Q: The target is a bacterial copper chaperone.

Its sequence: MTTTVLHVAGMSCQNCVKHVTEALRDVQGVDSVEVSLAGASATLQSAGPLSGDALRAAVEEAGYSITA

The starting minibinder: SSEYERAIRRATDFIMEHESGIFTRKIRGFTIILELEPDHLVLELFDKNGRLVLRKVLESREEITEEKVREMVEEAIEIVKRRA

This is the structural model for those sequences.
Amino acid sequence: MTTTVLHVAGMSCQNCVKHVTEALRDVQGVDSVEVSLAGASATLQSAGPLSGDALRAAVEEAGYSITA
Amino acid sequence: SSEYERAIRRATDFIMEHESGIFTRKIRGFTIILELEPDHLVLELFDKNGRLVLRKVLESREEITEEKVREMVEEAIEIVKRRA
Repeated sequence: MTTTVLHVAGMSCQNCVKHVTEALRDVQGVDSVEVSLAGASATLQSAGPLSGDALRAAVEEAGYSITA
Repeated sequence: SSEYERAIRRATDFIMEHESGIFTRKIRGFTIILELEPDHLVLELFDKNGRLVLRKVLESREEITEEKVREMVEEAIEIVKRRA
């Protein structure tokens, strides 16, 4: 089990959280997505390593950006 | 066994640690989704075909307690155990 934490800029409401969640859960290998509005973060669980490029692309396609 | 217990623990902890957010997890082909707002929590469980098989709602901040959240998630997990 691998835990990946992304800090996501631009999520200002629950609809934003919903869009980011949907984008990330569709990335190959992602088993779990936990998105916190106040925390400005997404925590992912996966069996193995995830592609950083795929995660960034998913977040950006949803209209947001990864800050760390 | 530990997969189910871990799912229950992580979902419950997430809901108790935040005021707004979404928790989603794939488990045995099912998808569990918890959508949290300050005074409203919805749990939905979808089967392998994307059909909704459980929906539960807590309608106030006072109802969103660790015990009730754990019970909701445990109910979803019991359905997964029976059908997976």

A: All structures and outcomes here are computed predictions, with no binding measured.

Q: The first round is L36R. What does that residue touch, and how does the mutation fare?

A: Binder Leu36, in the second strand, hydrogen-bonds through its backbone to Gln14 on a target helix. With arginine, predicted affinity rises, and this becomes the baseline. The backbone bond stays, while binder Glu35 now packs against and hydrogen-bonds to Gln14, and binder Phe14 reaches target Ser36. Since arginine adds no contact itself, the benefit may come through other residues.

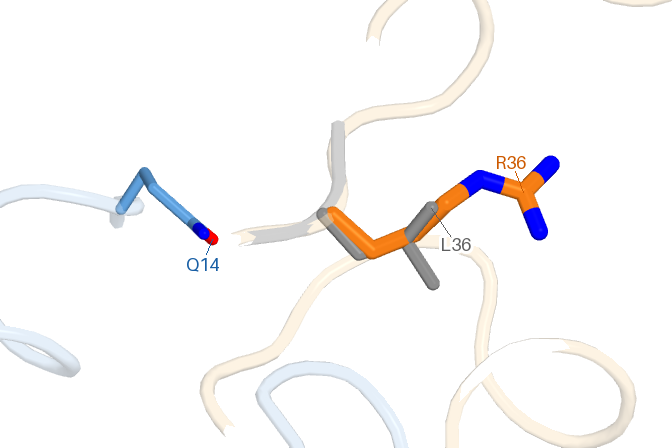
L36R beside target Gln14, with the old side chain gray, the new one orange and target residues blue. Each close-up shows one of several predicted models, with close polar atoms joined by dashes; the description keeps to bonds found in a majority of the models.

Q: What about R10I with I22E?

A: Binder Arg10, in the first helix, forms a salt bridge with target Glu34. Binder Ile22, in the first strand, rests against target Val17, Lys18 and Thr21 and pairs backbones with Val35. Predicted affinity falls sharply, so the baseline stays. No reliable binding arrangement emerges. Losing the salt bridge or pushing a charge into a hydrophobic contact could each be responsible.

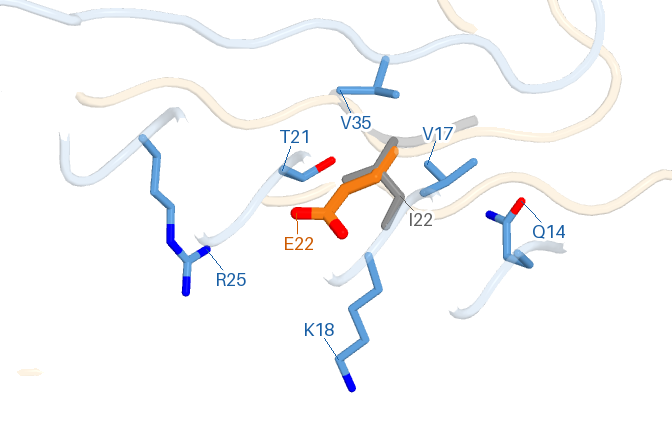
I22E laid onto the earlier pose, near target Val17, Lys18, Thr21 and Val35.

Q: And R36K with E37G?

A: Binder Arg36 makes the backbone bond to target Gln14, and neighboring Glu37 leans against that same glutamine. The pair comes out far behind in the prediction and is dropped. Lys36 keeps the bond, but Gly37 makes no lasting contact, and binder Glu35 lets go of Gln14. Glycine may both remove packing and loosen the strand, though lysine could share the blame.

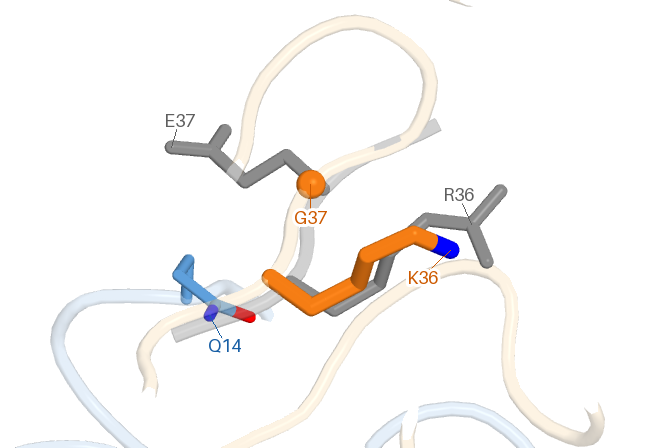
R36K and E37G beside target Gln14.

Q: How do E35D and H40R fare?

A: Binder Glu35 packs against and hydrogen-bonds to target Gln14, while binder His40, in the third strand, has no persistent target contact. Together the mutations are expected to enhance affinity, and both join the baseline. The shorter Asp35 keeps the hydrogen bond without the packing, and Arg40 still finds no regular partner. These contacts don't explain the gain.

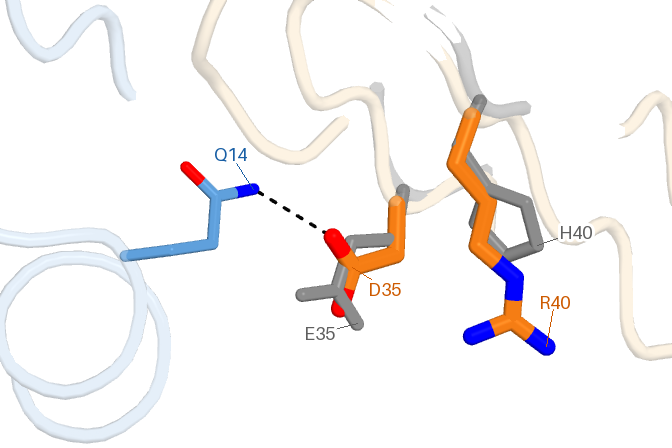
E35D and H40R, shown with target Gln14.

Q: What does E37D do?

A: Binder Glu37 lies against target Gln14. Replacing it is expected to hurt badly, so glutamate stays. Asp37 only grazes Gln14. The charge is the same but the side chain is one carbon shorter, which suggests that reach matters here.

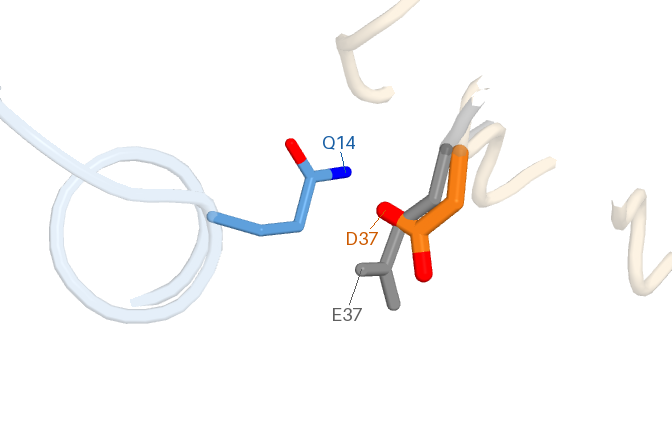
E37D next to target Gln14.

Q: What happens with H18R?

A: His18, in a binder loop, touches target Ser36 and hydrogen-bonds to it. Predicted affinity falls steeply, and the baseline keeps histidine. The variant cannot be placed on the target with any certainty. Perhaps the long, charged arginine fits poorly where a compact ring sits.

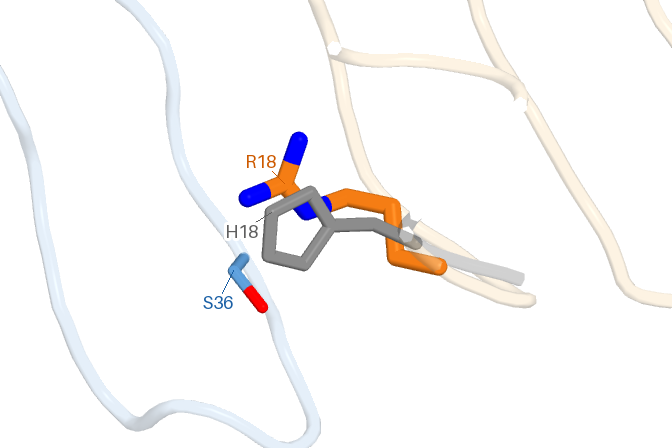
H18R superimposed on the earlier pose, beside target Ser36.

Q: This round pairs S20N with T24L. What follows?

A: Binder Ser20, in the loop, touches target Leu37 and pairs backbones with it. Binder Thr24, in the first strand, contacts target Thr21 and Val33, with backbone bonds to Ser32 and Val33. The variant comes out ahead in the prediction, and both mutations are carried forward.

Asn20 keeps the Leu37 contacts and adds a hydrogen bond to target Gln14. Leu24 keeps the Val33 backbone bond, loses the one to Ser32, and packs against target Thr21 and Arg25. The amide's longer reach and leucine's hydrophobic bulk along the target helix are both plausible contributors, but this round cannot separate them.

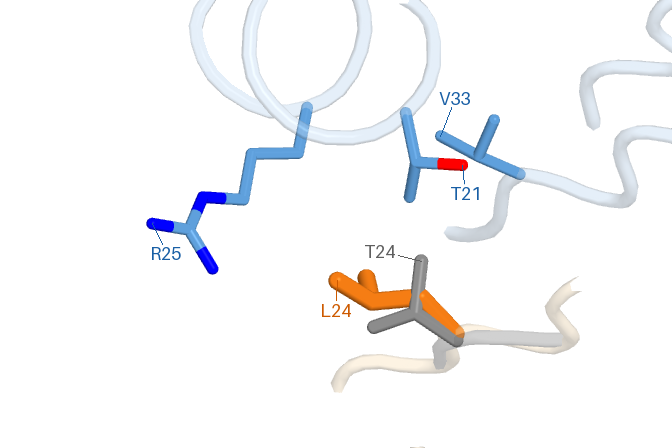
T24L among target Thr21, Arg25 and Val33.

Q: What about H18V with K26R?

A: Binder His18 hydrogen-bonds to target Ser36. Binder Lys26, in the first strand, bonds to the backbones of target Arg25 and Val30 and pairs its own backbone with Asp31. Predicted affinity is about the same, and the baseline stands. Val18 hardly reaches Ser36, while Arg26 keeps lysine's bonds but brings its positive charge near that of target Arg25. The histidine's hydrogen bond seems dispensable, unless the two mutations offset each other.

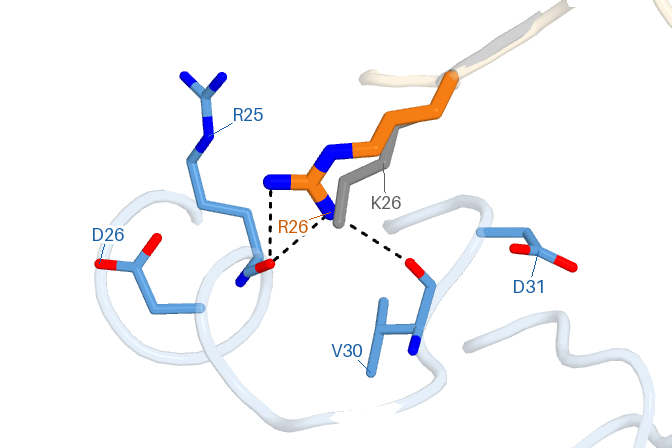
K26R with target Arg25, Asp26, Val30 and Asp31.

Q: And F14M?

A: Phe14, on the binder's first helix, lies against Glu34 and Val35 of a target strand. Methionine is expected to reduce affinity greatly and is not kept. The prediction gives no trustworthy complex. Methionine is hydrophobic too, so the ring's broad, rigid shape probably matters.

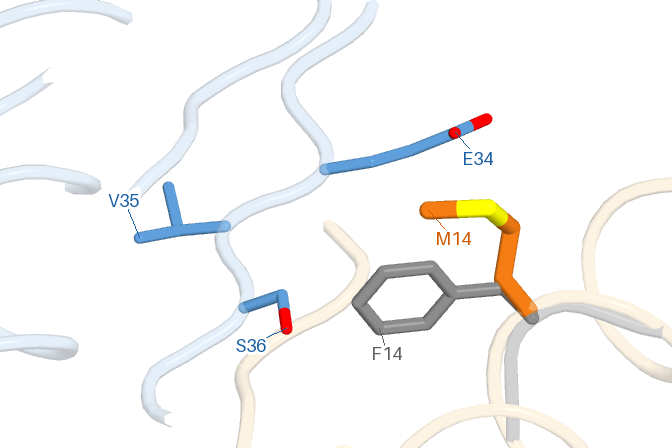
F14M laid onto the earlier pose, near target Glu34, Val35 and Ser36.

Q: How do I22F and L24Y compare with the baseline?

A: Both binder residues face the target helix, Ile22 touching its Val17, Lys18 and Thr21, and Leu24 its Thr21 and Arg25. The prediction puts this variant far behind, and it is set aside. Both positions keep their backbone pairing, but Phe22 loses target Val17, and Tyr24 leaves Thr21 to lie against target Arg25, Ser32 and Val33. Binder Lys26 also loses its bond to the backbone of target Arg25. One or both rings may be too bulky to nestle against the helix.

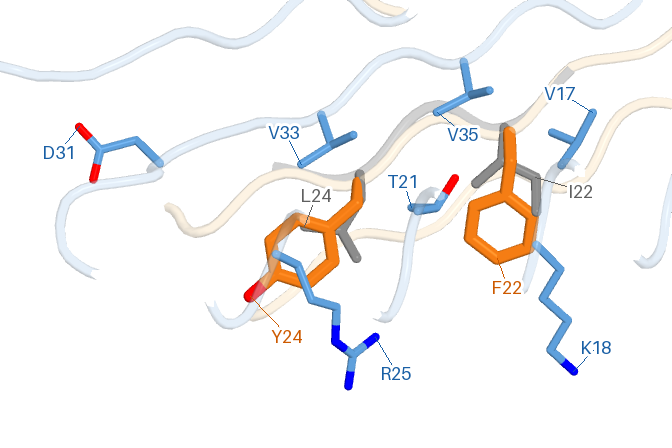
I22F and L24Y with target residues including Val17, Lys18, Thr21, Arg25 and Val33.

Q: What comes of N20Y with D35Q?

A: Binder Asn20 and Asp35 both hydrogen-bond to target Gln14, and Asn20 also holds target Leu37. Predicted affinity falls a long way, so neither mutation stays. The binder is modelled in a different pose, with Tyr20 touching target Thr2 and pairing backbones with Val5, and Gln35 touching target Pro49 and bonding to the Leu50 backbone. The move likely reflects a poorer fit around Gln14.

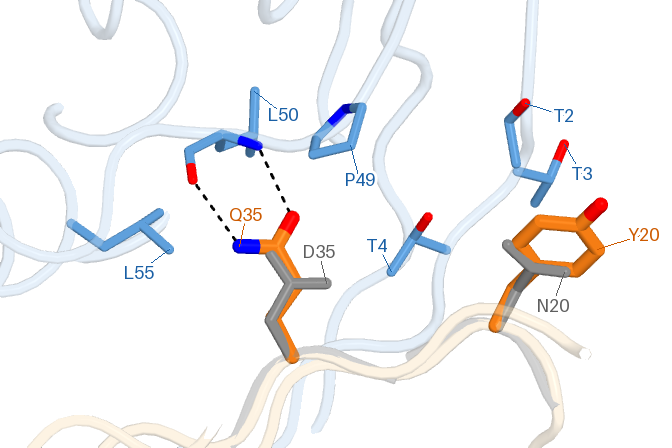
N20Y and D35Q with the old binder laid onto the new pose, near target Thr2, Pro49 and Leu50.

Q: What about F23Y?

A: Binder Phe23, in the first strand, rests on target Glu34. The mutation leaves predicted affinity essentially unchanged, and the baseline keeps phenylalanine. Tyr23 makes the same contact, so the ring appears to do the work, with the hydroxyl adding little.

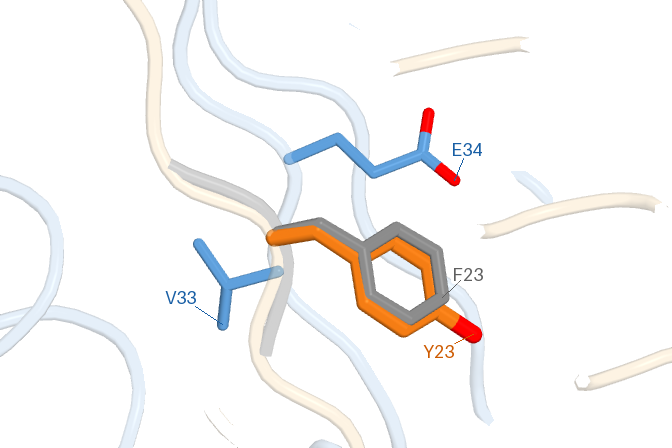
F23Y beside target Val33 and Glu34.

Q: And R10Y with F14Q?

A: Binder Arg10 packs against target Glu34 and forms a salt bridge with it, while binder Phe14 covers target Glu34 and Val35. This combination is expected to hurt severely and is discarded. No dependable pose results, plausibly because the helix loses both its charge pairing and its ring at position 14.

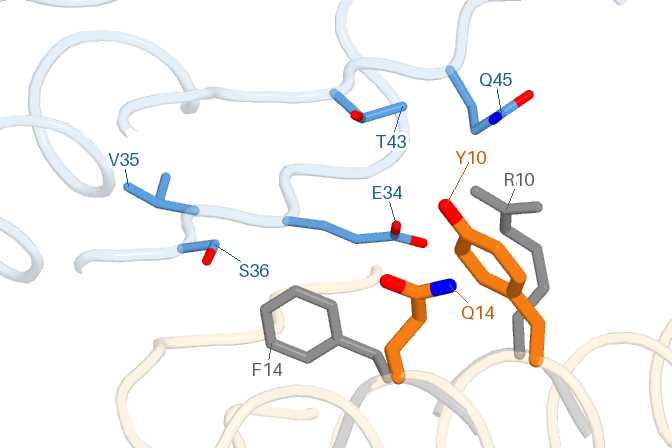
F14Q and R10Y overlaid on the earlier pose, near target Glu34, Val35, Ser36, Thr43 and Gln45.

Q: How does F14A with R25E fare?

A: Binder Phe14 contacts target Glu34 and Val35, and the binder's own Arg25, in the first strand, touches target Ser32. There is a large fall in predicted affinity, and the baseline holds. The variant's placement is uncertain. Alanine removes most of the packing surface, and the new glutamate might be repelled by target Asp31 and Glu34.

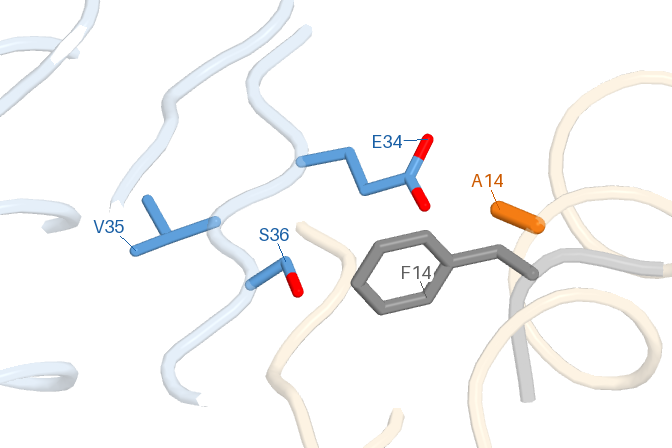
F14A with target Glu34, Val35 and Ser36.

Q: What if F14A comes with E37Y?

A: Alongside binder Phe14 on the target strand, this changes binder Glu37, which packs against target Gln14. The variant comes out far behind in the prediction and is dropped. It has no credible pose from which to read contacts. F14A, shared with the previous round, is a suspect, but position 37 is sensitive too.

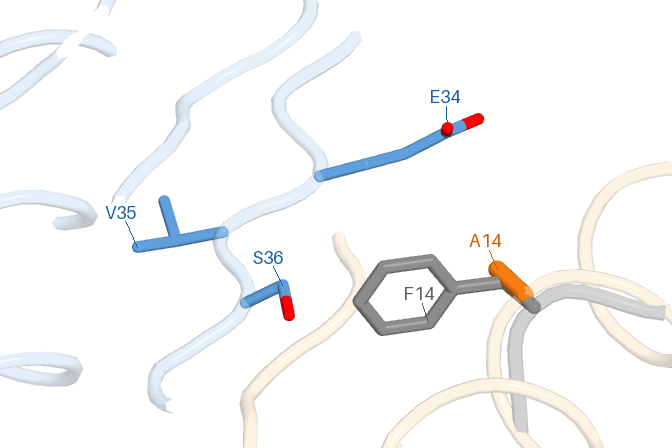
F14A laid onto the earlier pose, beside target Glu34, Val35 and Ser36.

Q: And F14P alone?

A: This replaces the binder ring that lies on target Glu34 and Val35. Proline is expected to reduce affinity drastically, so Phe14 remains. The prediction settles on no clear complex. Besides removing the ring, proline lacks a backbone amide hydrogen and may distort the helix.

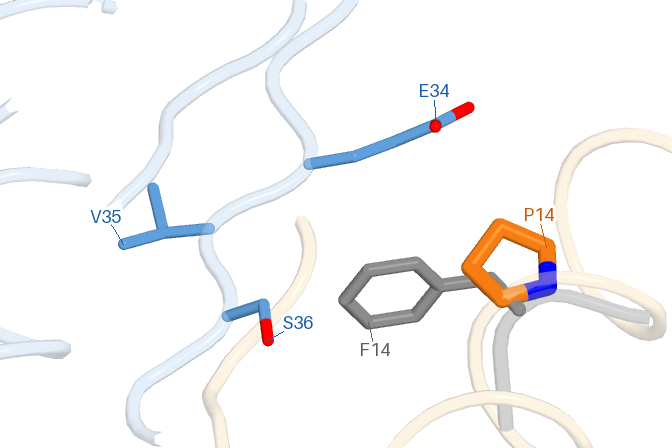
F14P superimposed on the earlier pose, near target Glu34, Val35 and Ser36.

Q: What do R10F and F14Y do together?

A: Binder Arg10 supplies the salt bridge to target Glu34, and binder Phe14 packs against target Glu34 and Val35. Predicted affinity falls heavily, leaving the baseline as it is. The binding geometry is unresolved. Phenylalanine cannot replace arginine's charge, a likely cost, though the tyrosine may contribute.

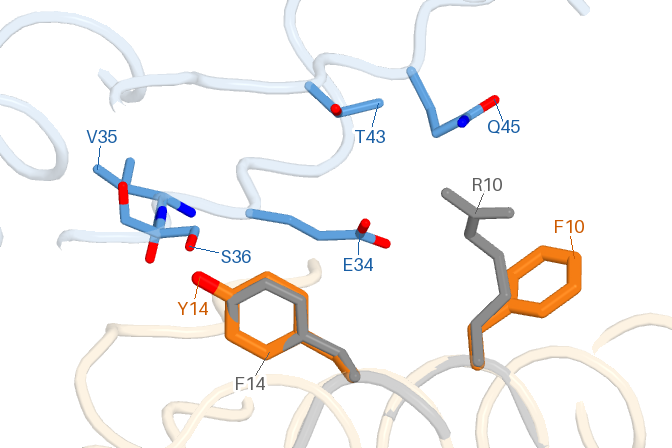
F14Y and R10F laid onto the earlier pose, with target Glu34, Val35, Ser36, Thr43 and Gln45.

Q: What about F14Y by itself?

A: This adds a hydroxyl to the binder ring touching target Glu34 and Val35. It comes out behind in the prediction and is not adopted. Tyr14 still packs against Glu34, but trades the Val35 packing for hydrogen bonds to the backbones of target Val35 and Ser36. Binder His18 loses its bond to Ser36. The new bonds apparently don't repay what they disturb. The loss is milder than with R10F included, suggesting that Arg10 matters in its own right.

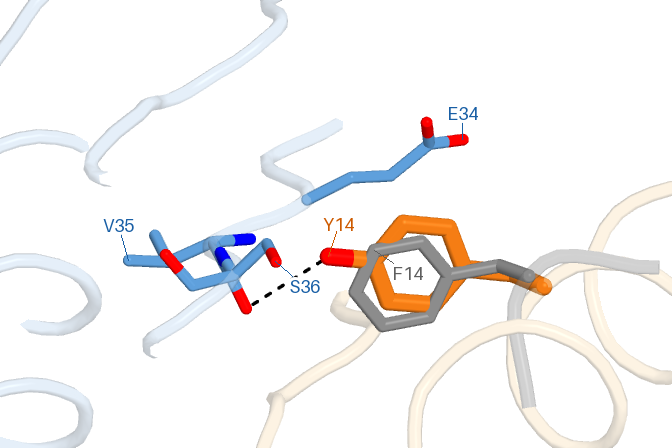
F14Y beside target Glu34, Val35 and Ser36.

Q: And D35M with R36L?

A: Binder Asp35 hydrogen-bonds to target Gln14, as does the backbone of binder Arg36. These mutations are expected to hurt greatly, and neither is kept. Leu36 retains the backbone bond, but Met35 only brushes Gln14, and binder Asn20 loses its bond to it as well. The polar network around that glutamine seems to unravel, though either mutation could contribute.

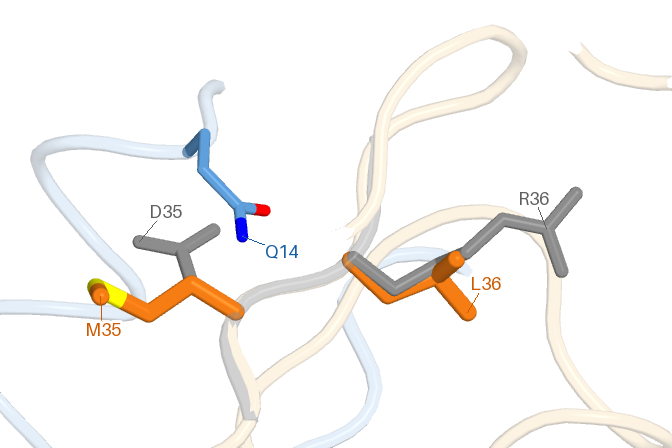
R36L and D35M next to target Gln14.

Q: Which design is best overall?

A: The baseline carrying S20N, T24L, E35D, L36R and H40R, which comes out far ahead of the start in the prediction and has a confidently modelled interface.

Its sequence: SSEYERAIRRATDFIMEHENGIFLRKIRGFTIILDREPDRLVLELFDKNGRLVLRKVLESREEITEEKVREMVEEAIEIVKRRA

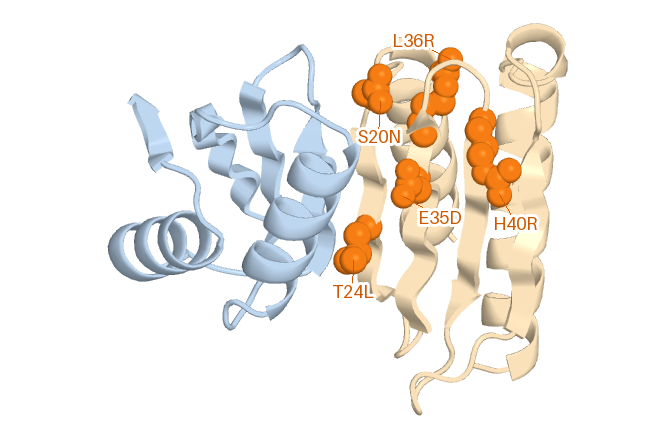
The whole final complex, with the target pale blue, the binder pale orange and side chains that differ from the start as orange spheres.

Q: What does this target want from a binder?

A: The predictions favor a loop and strand that pair backbones with the target, joining binder positions 20, 22, 24 and 26 to target Leu37, Val35, Val33 and Asp31. Aliphatic side chains, as in binder Ile22 and Leu24, suit the adjacent target helix. On the binder's helix, they favor phenylalanine at 14 over target Glu34 and Val35, with Arg10 pairing with the glutamate's charge. Around target Gln14, they favor hydrogen bonds from binder Asn20, Asp35 and the Arg36 backbone, plus the full reach of Glu37. Tyrosine at binder position 23 is tolerated, as is valine at 18 together with arginine at 26.

In the binder, the predictions argue against replacing Phe14, shortening Glu37 or putting arginine at 18. On the less direct evidence of paired mutations, they also disfavor removing Arg10, placing a charge at 22, putting aromatic rings at both 22 and 24, and swapping the short polar residues at 20 and 35 for larger ones.